# Mutations in a nanobody against a PAAR domain-containing protein

The target is a PAAR domain-containing protein from the Rhizobium/Agrobacterium group.

Target sequence: MPQPVSLKGHQHKCPVHDHEGGPITATQQSFVTVNGVAIATVGDVCVCTGIPTDDQIAEGSTLAFVEGKKIARLNDKCAHGGEIVEGITWIKFD

Starting nanobody, numbered sequentially along the chain: QVQLQESGGGLVQAGGSLRLSCAASGRTFRILVMGWFRQAPGKEREFVAAINWNNGKTKYVDSVKGRFTISRDNSKNTVYLEMNSLKPEDTAVYYCGALILPPEGPSTLTGRTYWGQGTQVTVSS

Structure prediction before any mutation:
Amino acid sequence: MPQPVSLKGHQHKCPVHDHEGGPITATQQSFVTVNGVAIATVGDVCVCTGIPTDDQIAEGSTLAFVEGKKIARLNDKCAHGGEIVEGITWIKFD
Amino acid sequence: QVQLQESGGGLVQAGGSLRLSCAASGRTFRILVMGWFRQAPGKEREFVAAINWNNGKTKYVDSVKGRFTISRDNSKNTVYLEMNSLKPEDTAVYYCGALILPPEGPSTLTGRTYWGQGTQVTVSS
């Protein structure tokens, strides 16, 4: 099911007590952008803002890639067990 | 329906050159990136090179920098890979890949990477 593409700065939620989720802060690629903002991919860093710690995007599209890296989307899982909760609603990837 | 058609593969001696082409056809309404991947027997498909369709910026895997050049012809929806100083390690099936966003509705783009059938490049020593 196609989901909105996620970008640097988009939010994730984290279920781990006191982590509180936060933005995607570091992207592995800056080659492909939407409105000048980098598309997120699997392995990118999303920080937790409660207890400061790094989470990572763990899942992405199996059909859409940038530099061989899976494109990350709304609802894709993060390593701490949460998911991305923000995306560009008019640009989706399968 | 988007189709990618590769051409230009073949057998060449080490140190030689080949030029690959890939033309995109069908519903190719918003190309973001076109590029090349390769797969050697028993290995996973690896990224080789890409060109950003909007601004022409290029990216290469380290092992081909200085030897391979990617270019494009926007009017033909075609990407090229000039491969020079070829090594036996470059032997692989080369796949064209294109990240494309066709319209799904009046205000929504839904995309994926489309792949060509692959073209064999064999570099003999």

All structures and binding effects here are computed estimates that only experiments could confirm.

1. The first candidate puts G111L into CDR3 of the starting nanobody, our initial template. The glycine makes backbone-to-backbone hydrogen bonds with the target's K92 and D94. Judged against the template, the variant's predicted hold is far looser. No reliable bound arrangement emerges, probably because pairing the backbones this closely leaves no room for a side chain.

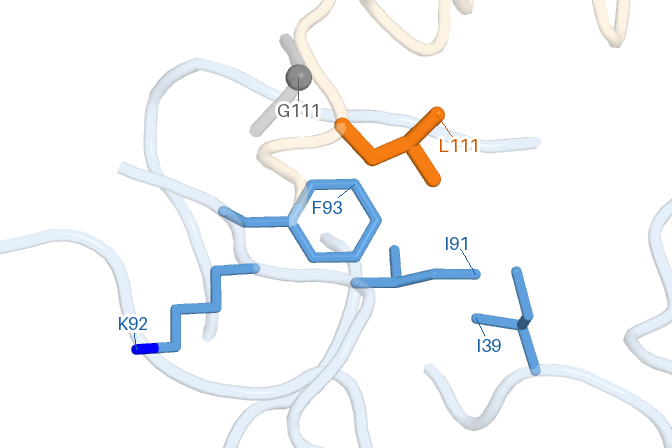
G111L near the target's I39, I91, K92 and F93, with the old side chain in gray, the new one in orange and target residues in blue. Dashes in these pictures mark polar contacts in a single prediction; the discussion ignores those that don't recur across predictions.

2. K57D reverses the charge of a CDR2 lysine that lies against the target's F31. Predicted affinity comes out essentially flat. The aspartate only grazes F31, while the binder's K59 gains a salt bridge to the target's E67. These changes may offset each other, or simply matter little. The template stays.

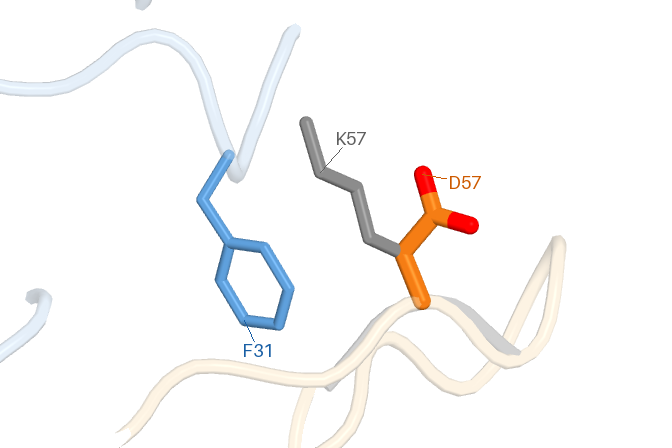
K57D beside the target's F31.

3. T110R replaces a CDR3 threonine that contacts the target's P2 and K92. This candidate is predicted to be a stronger binder and becomes the template. The arginine keeps P2 and forms a salt bridge with the target's D94. That charge pair plausibly outweighs the losses nearby: the binder's T108 leaves target K92, and its L109 loses backbone bonds to target W90 and K92.

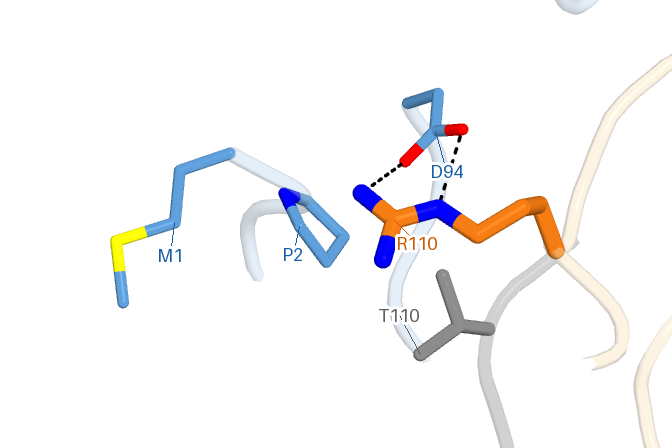
T110R with the target's M1, P2 and D94, the old binder laid onto the new pose.

4. Next come V33E in CDR1 and T108I in CDR3. The valine touches the target's F31 and V32, and the threonine now has no stable contact. Introducing the pair is expected to raise binding, and both enter the template. E33 meets target F31 and V66 and hydrogen-bonds to the backbone of E67, while I108 rests on target W90 and K92. The binder's L109 regains its bond to W90, though its A50 and K59 come off F31. Either the new polar anchor or the added nonpolar packing could be responsible.

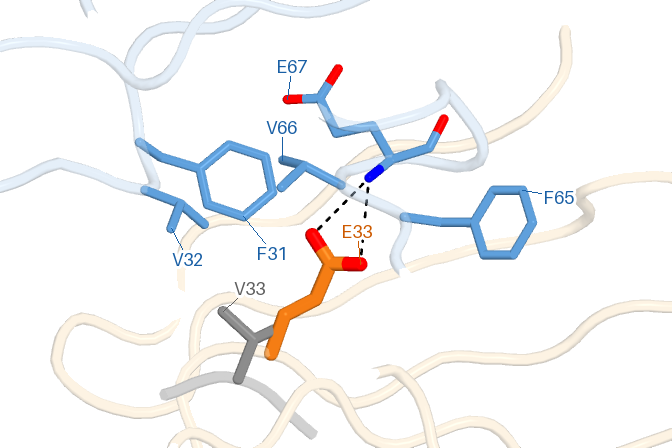
V33E among the target's F31, V32, F65, V66 and E67.

5. K57D returns, together with P102L in CDR3. The lysine sits on the target's F31, and the proline makes no lasting contact. Placed in the template, the two shift predicted binding favorably, and both are carried forward. D57 still touches F31 and L102 has no steady partner, so the contacts do not explain the gain. K57D was neutral earlier, which hints at an effect of P102L on the loop's shape, but that mutation is never tested alone.

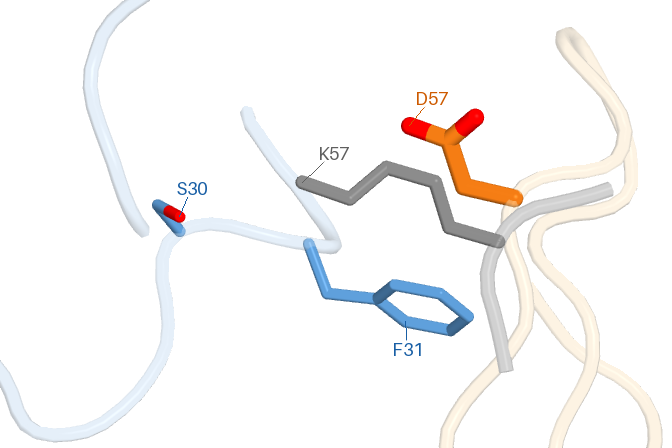
K57D next to the target's S30 and F31.

6. This candidate combines I108L and T113D in CDR3. The isoleucine covers the target's W90 and K92. The threonine pairs its backbone with target L63, and both touches F65 and hydrogen-bonds to its backbone. The variant is predicted to be much looser, so the template stands. Yet L108 keeps both partners and D113 keeps both hydrogen bonds. Placing a carboxylate against the target's nonpolar L63, A64 and F65 may be costly, although the changed shape at 108 could also contribute.

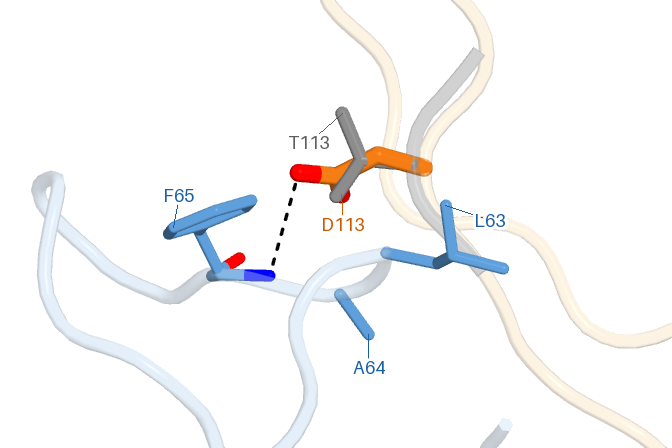
T113D against the target's L63, A64 and F65.

7. I51L changes a CDR2 residue that only brushes the target's F31, and G111R changes the glycine paired with target K92 and D94. The computed grip on the target is far weaker, and neither mutation is kept. The complex has no dependable pose. Crowding at 111 is the likely cause, as with leucine, and I51L cannot be judged separately.

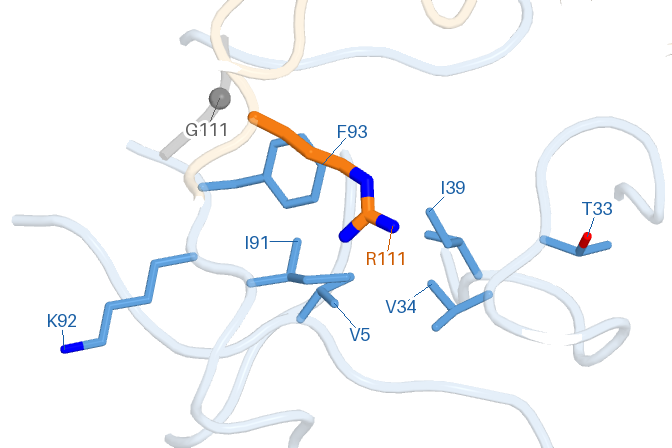
G111R laid onto the earlier design's pose, among the target's V5, T33, V34, I39, I91, K92 and F93.

8. D57K and R110T restore two starting residues. The aspartate contacts the target's F31, and the arginine touches target P2 and forms the salt bridge to D94. Predicted affinity holds about level, and the template keeps D57 and R110. K57 still meets F31, while T110 retains only P2. The salt bridge therefore looks dispensable in this background, despite the earlier gain, unless the change at 57 masks its loss.

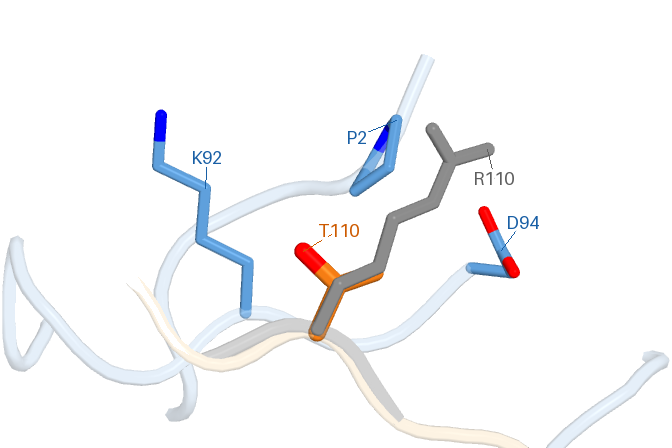
R110T with the target's P2, K92 and D94.

9. L101R and G111I both fall in CDR3, where the leucine leans on the target's F93 and the glycine bonds to the backbone of target K92 and D94. The model makes this a much weaker binder, and the template is unchanged. No credible docked structure results. A branched side chain at 111 is probably enough to explain that, though a charge beside the F93 ring could add to it.

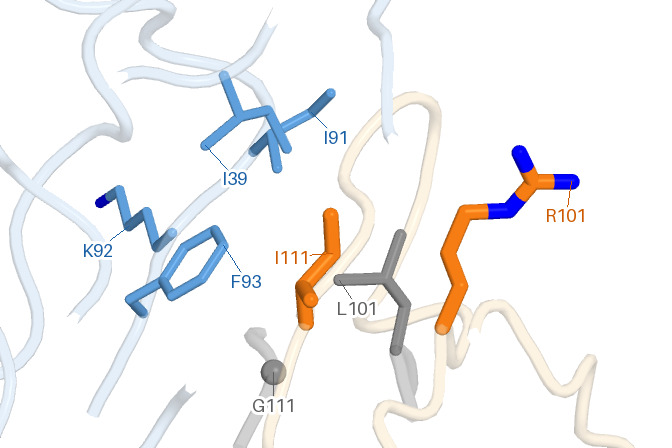
G111I and L101R near the target's I39, I91, K92 and F93.

10. S107R accompanies G111L in CDR3. The serine makes glancing contact with the target's W90, and the glycine has its two backbone partners. Introducing these mutations is predicted to lower binding sharply, so they are dropped. This time there is a pose, but a displaced one. L111 lies on target F93 without the glycine's hydrogen bonds, and R107 finds no stable partner. The binder's L109 also loses its bond to target K92, and its L99 and R112 leave target A64 and L63. Making room for leucine apparently undoes the backbone pairing.

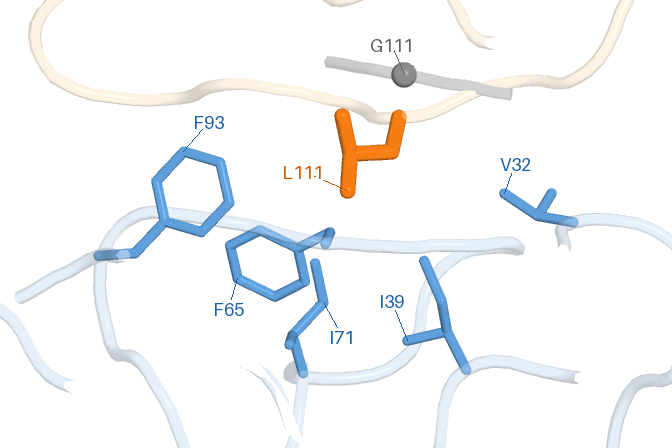
G111L with the target's V32, I39, F65, I71 and F93, the old binder laid onto the new pose.

11. D57P replaces the CDR2 aspartate resting on the target's F31. In the template, it leaves computed binding about where it was and is not adopted. Proline touches F31 too, while the binder's E33 slips off that ring and sits near the like-charged target E67. With lysine, aspartate and proline all tolerated, position 57 seems to need no particular chemistry.

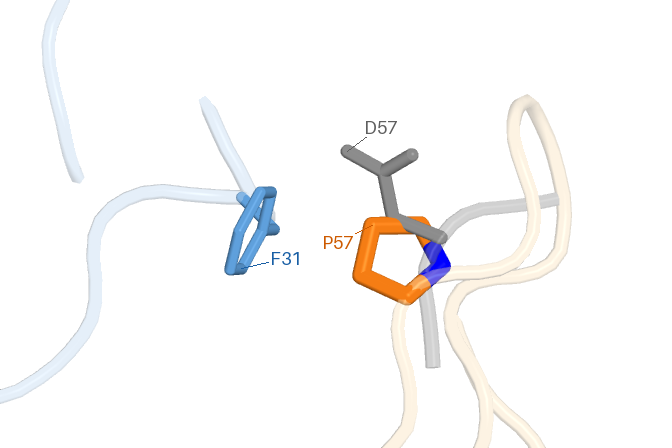
D57P beside the target's F31.

12. E33Y and K59Y bring aromatic rings into CDR1 and CDR2. The glutamate contacts the target's F31 and V66 and bonds to the E67 backbone, and the lysine lies along E67. The prediction is for far looser binding, and the template remains. Y33 reaches target F31, V32, F65 and V66, bonding to the F65 backbone instead, and Y59 touches F31 and E67. However, the binder's F37, R112 and T113 lose their packing on target G68, L63 and F65, respectively. One or both rings may wedge the rest of the interface away.

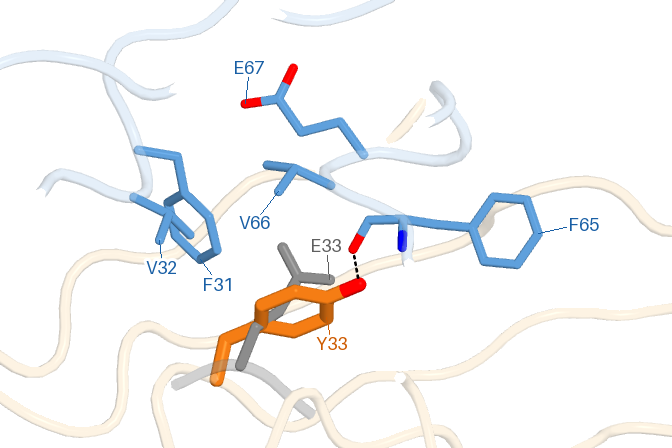
E33Y among the target's F31, V32, F65, V66 and E67.

13. N52S and K59R are both in CDR2. The asparagine touches the target's F31 and hydrogen-bonds to its backbone, and the lysine contacts target E67. The variant's modelled hold is neither firmer nor looser, so the template stays. Serine preserves both interactions, while arginine adds contact with F31 and a salt bridge to E67. That bridge may be worth little because it competes with water, or the smaller serine may offset it.

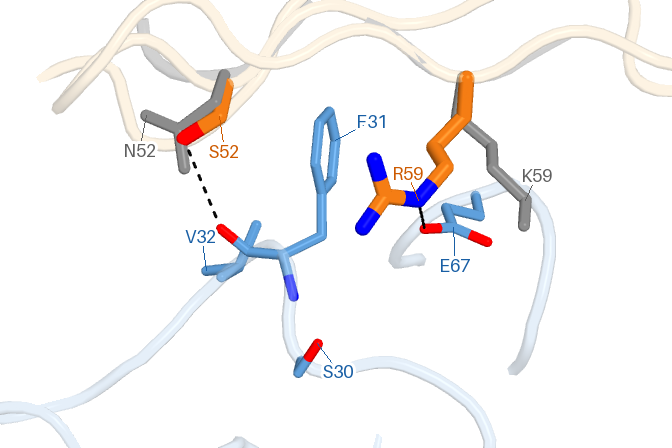
K59R and N52S with the target's S30, F31, V32 and E67.

14. L101F enlarges the CDR3 leucine that sits on the target's F93. Expected affinity is little changed, and the template keeps leucine. The ring contacts target I91 as well as F93, and the binder's L99 picks up target V66, but its D57, R112 and T113 lose packing contacts. The extra bulk appears to trade one set of contacts for another.

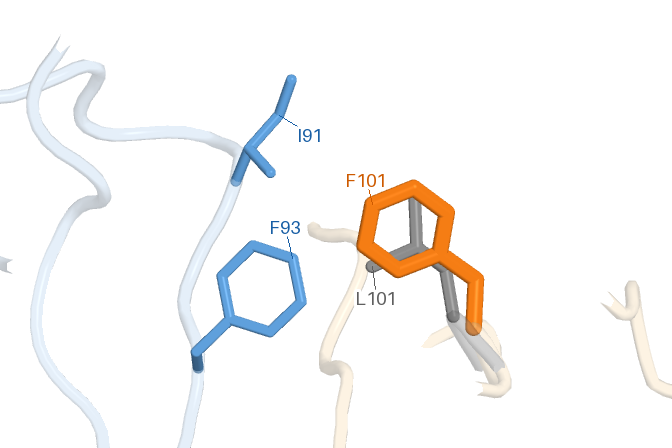
L101F against the target's I91 and F93.

15. T113A trims the CDR3 threonine that hydrogen-bonds to the backbone of the target's L63 and F65. This candidate is predicted to be a far weaker binder and is set aside. Alanine loses both bonds and scarcely reaches target L63 and A64. The binder's L101 and R112 also leave target F93 and L63, and its G111 loses the bond to D94. Threonine's small, branched, uncharged side chain, with its hydroxyl, probably seats this whole stretch, which would also fit the aspartate result.

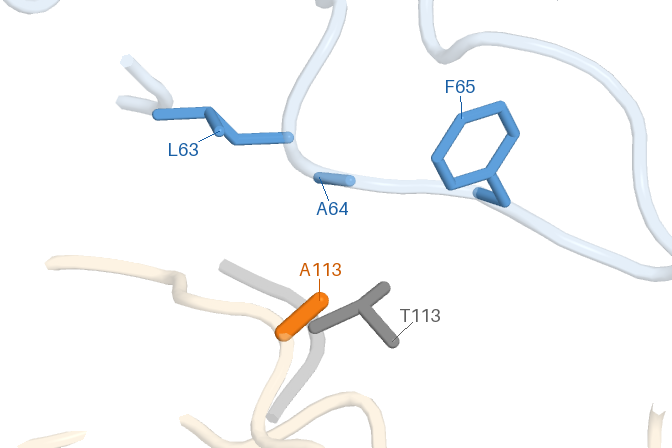
T113A near the target's L63, A64 and F65.

16. G111E and R112Q change neighbors in CDR3. The glycine pairs with the target's K92 and D94, and the arginine lies against target L63. Making both changes is expected to cut binding severely, and the template stands. No trustworthy pose is found. Nonpolar, positive and negative replacements at 111 have now all accompanied large predicted losses, which points to space rather than charge. The effect of R112Q remains unresolved.

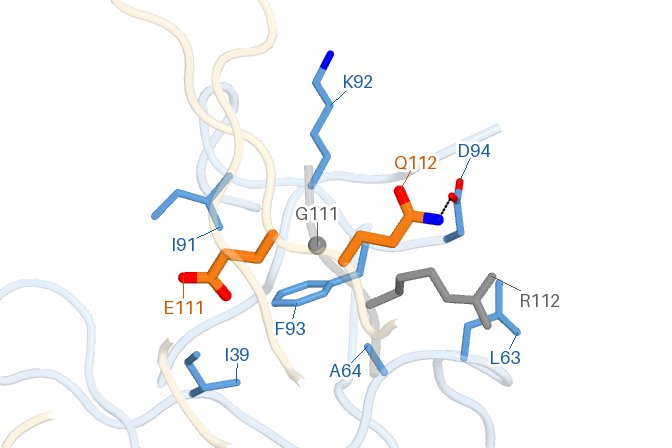
G111E and R112Q among the target's I39, L63, A64, I91, K92, F93 and D94.

17. L109A and R112W alter the CDR3 leucine whose backbone pairs with the target's W90 and K92, and the arginine on target L63. Together they shift predicted binding very unfavorably and are not kept. A109 preserves the backbone bonds, and W112 touches L63 and hydrogen-bonds to target D94, but the binder's G111 loses its own bond to D94. The indole may disturb that pairing, or the leucine may have been supporting the loop.

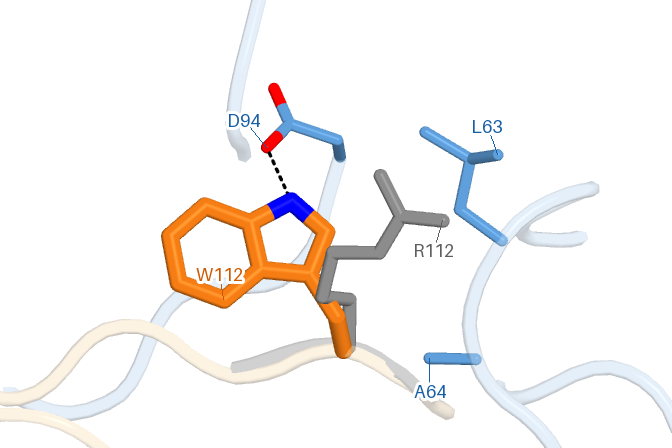
R112W with the target's L63, A64 and D94.

The best design overall is candidate 5, which carries V33E, K57D, P102L, T108I and T110R. It is predicted to bind far better than the starting nanobody, through a confidently modelled interface.

Final sequence: QVQLQESGGGLVQAGGSLRLSCAASGRTFRILEMGWFRQAPGKEREFVAAINWNNGDTKYVDSVKGRFTISRDNSKNTVYLEMNSLKPEDTAVYYCGALILLPEGPSILRGRTYWGQGTQVTVSS

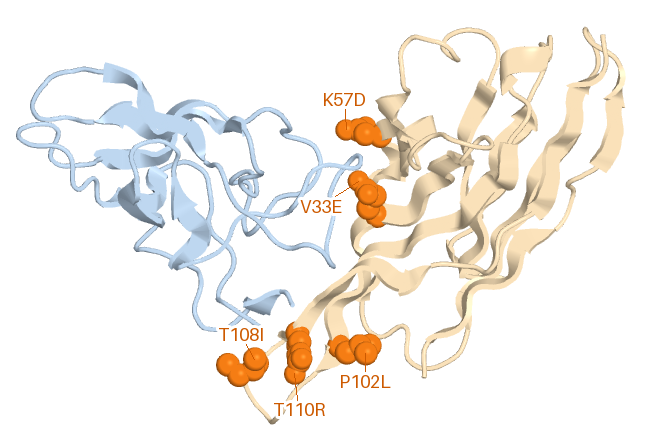
The final complex, with the target in pale blue, the binder in pale orange and side chains that differ from the start as orange spheres.

Against this target, the predictions favor a CDR3 whose backbone pairs with the target's W90, K92 and D94 through binder positions 109 and 111, and with its L63 through 113. Glycine at 111 and threonine at 113 are the clearest requirements. Nonpolar binder residues accompany that pairing: L99 on target A64, I71 and F93, leucine or phenylalanine at 101 on F93, and I108 on W90 and K92. The framework's F37, F47 and W115 cover target G68, E67 and F65 but are never varied.

Around the target's F31 and E67, the favored binder has glutamate at 33 and a small hydrogen-bonding residue at 52, while 57 is permissive. Salt bridges from binder positions 59 and 110 appear optional, although R110 helps in an early template. The predictions argue against any side chain at 111, against alanine and probably aspartate at 113, and against the pairs E33Y with K59Y and L109A with R112W, where new contacts come at the expense of established ones.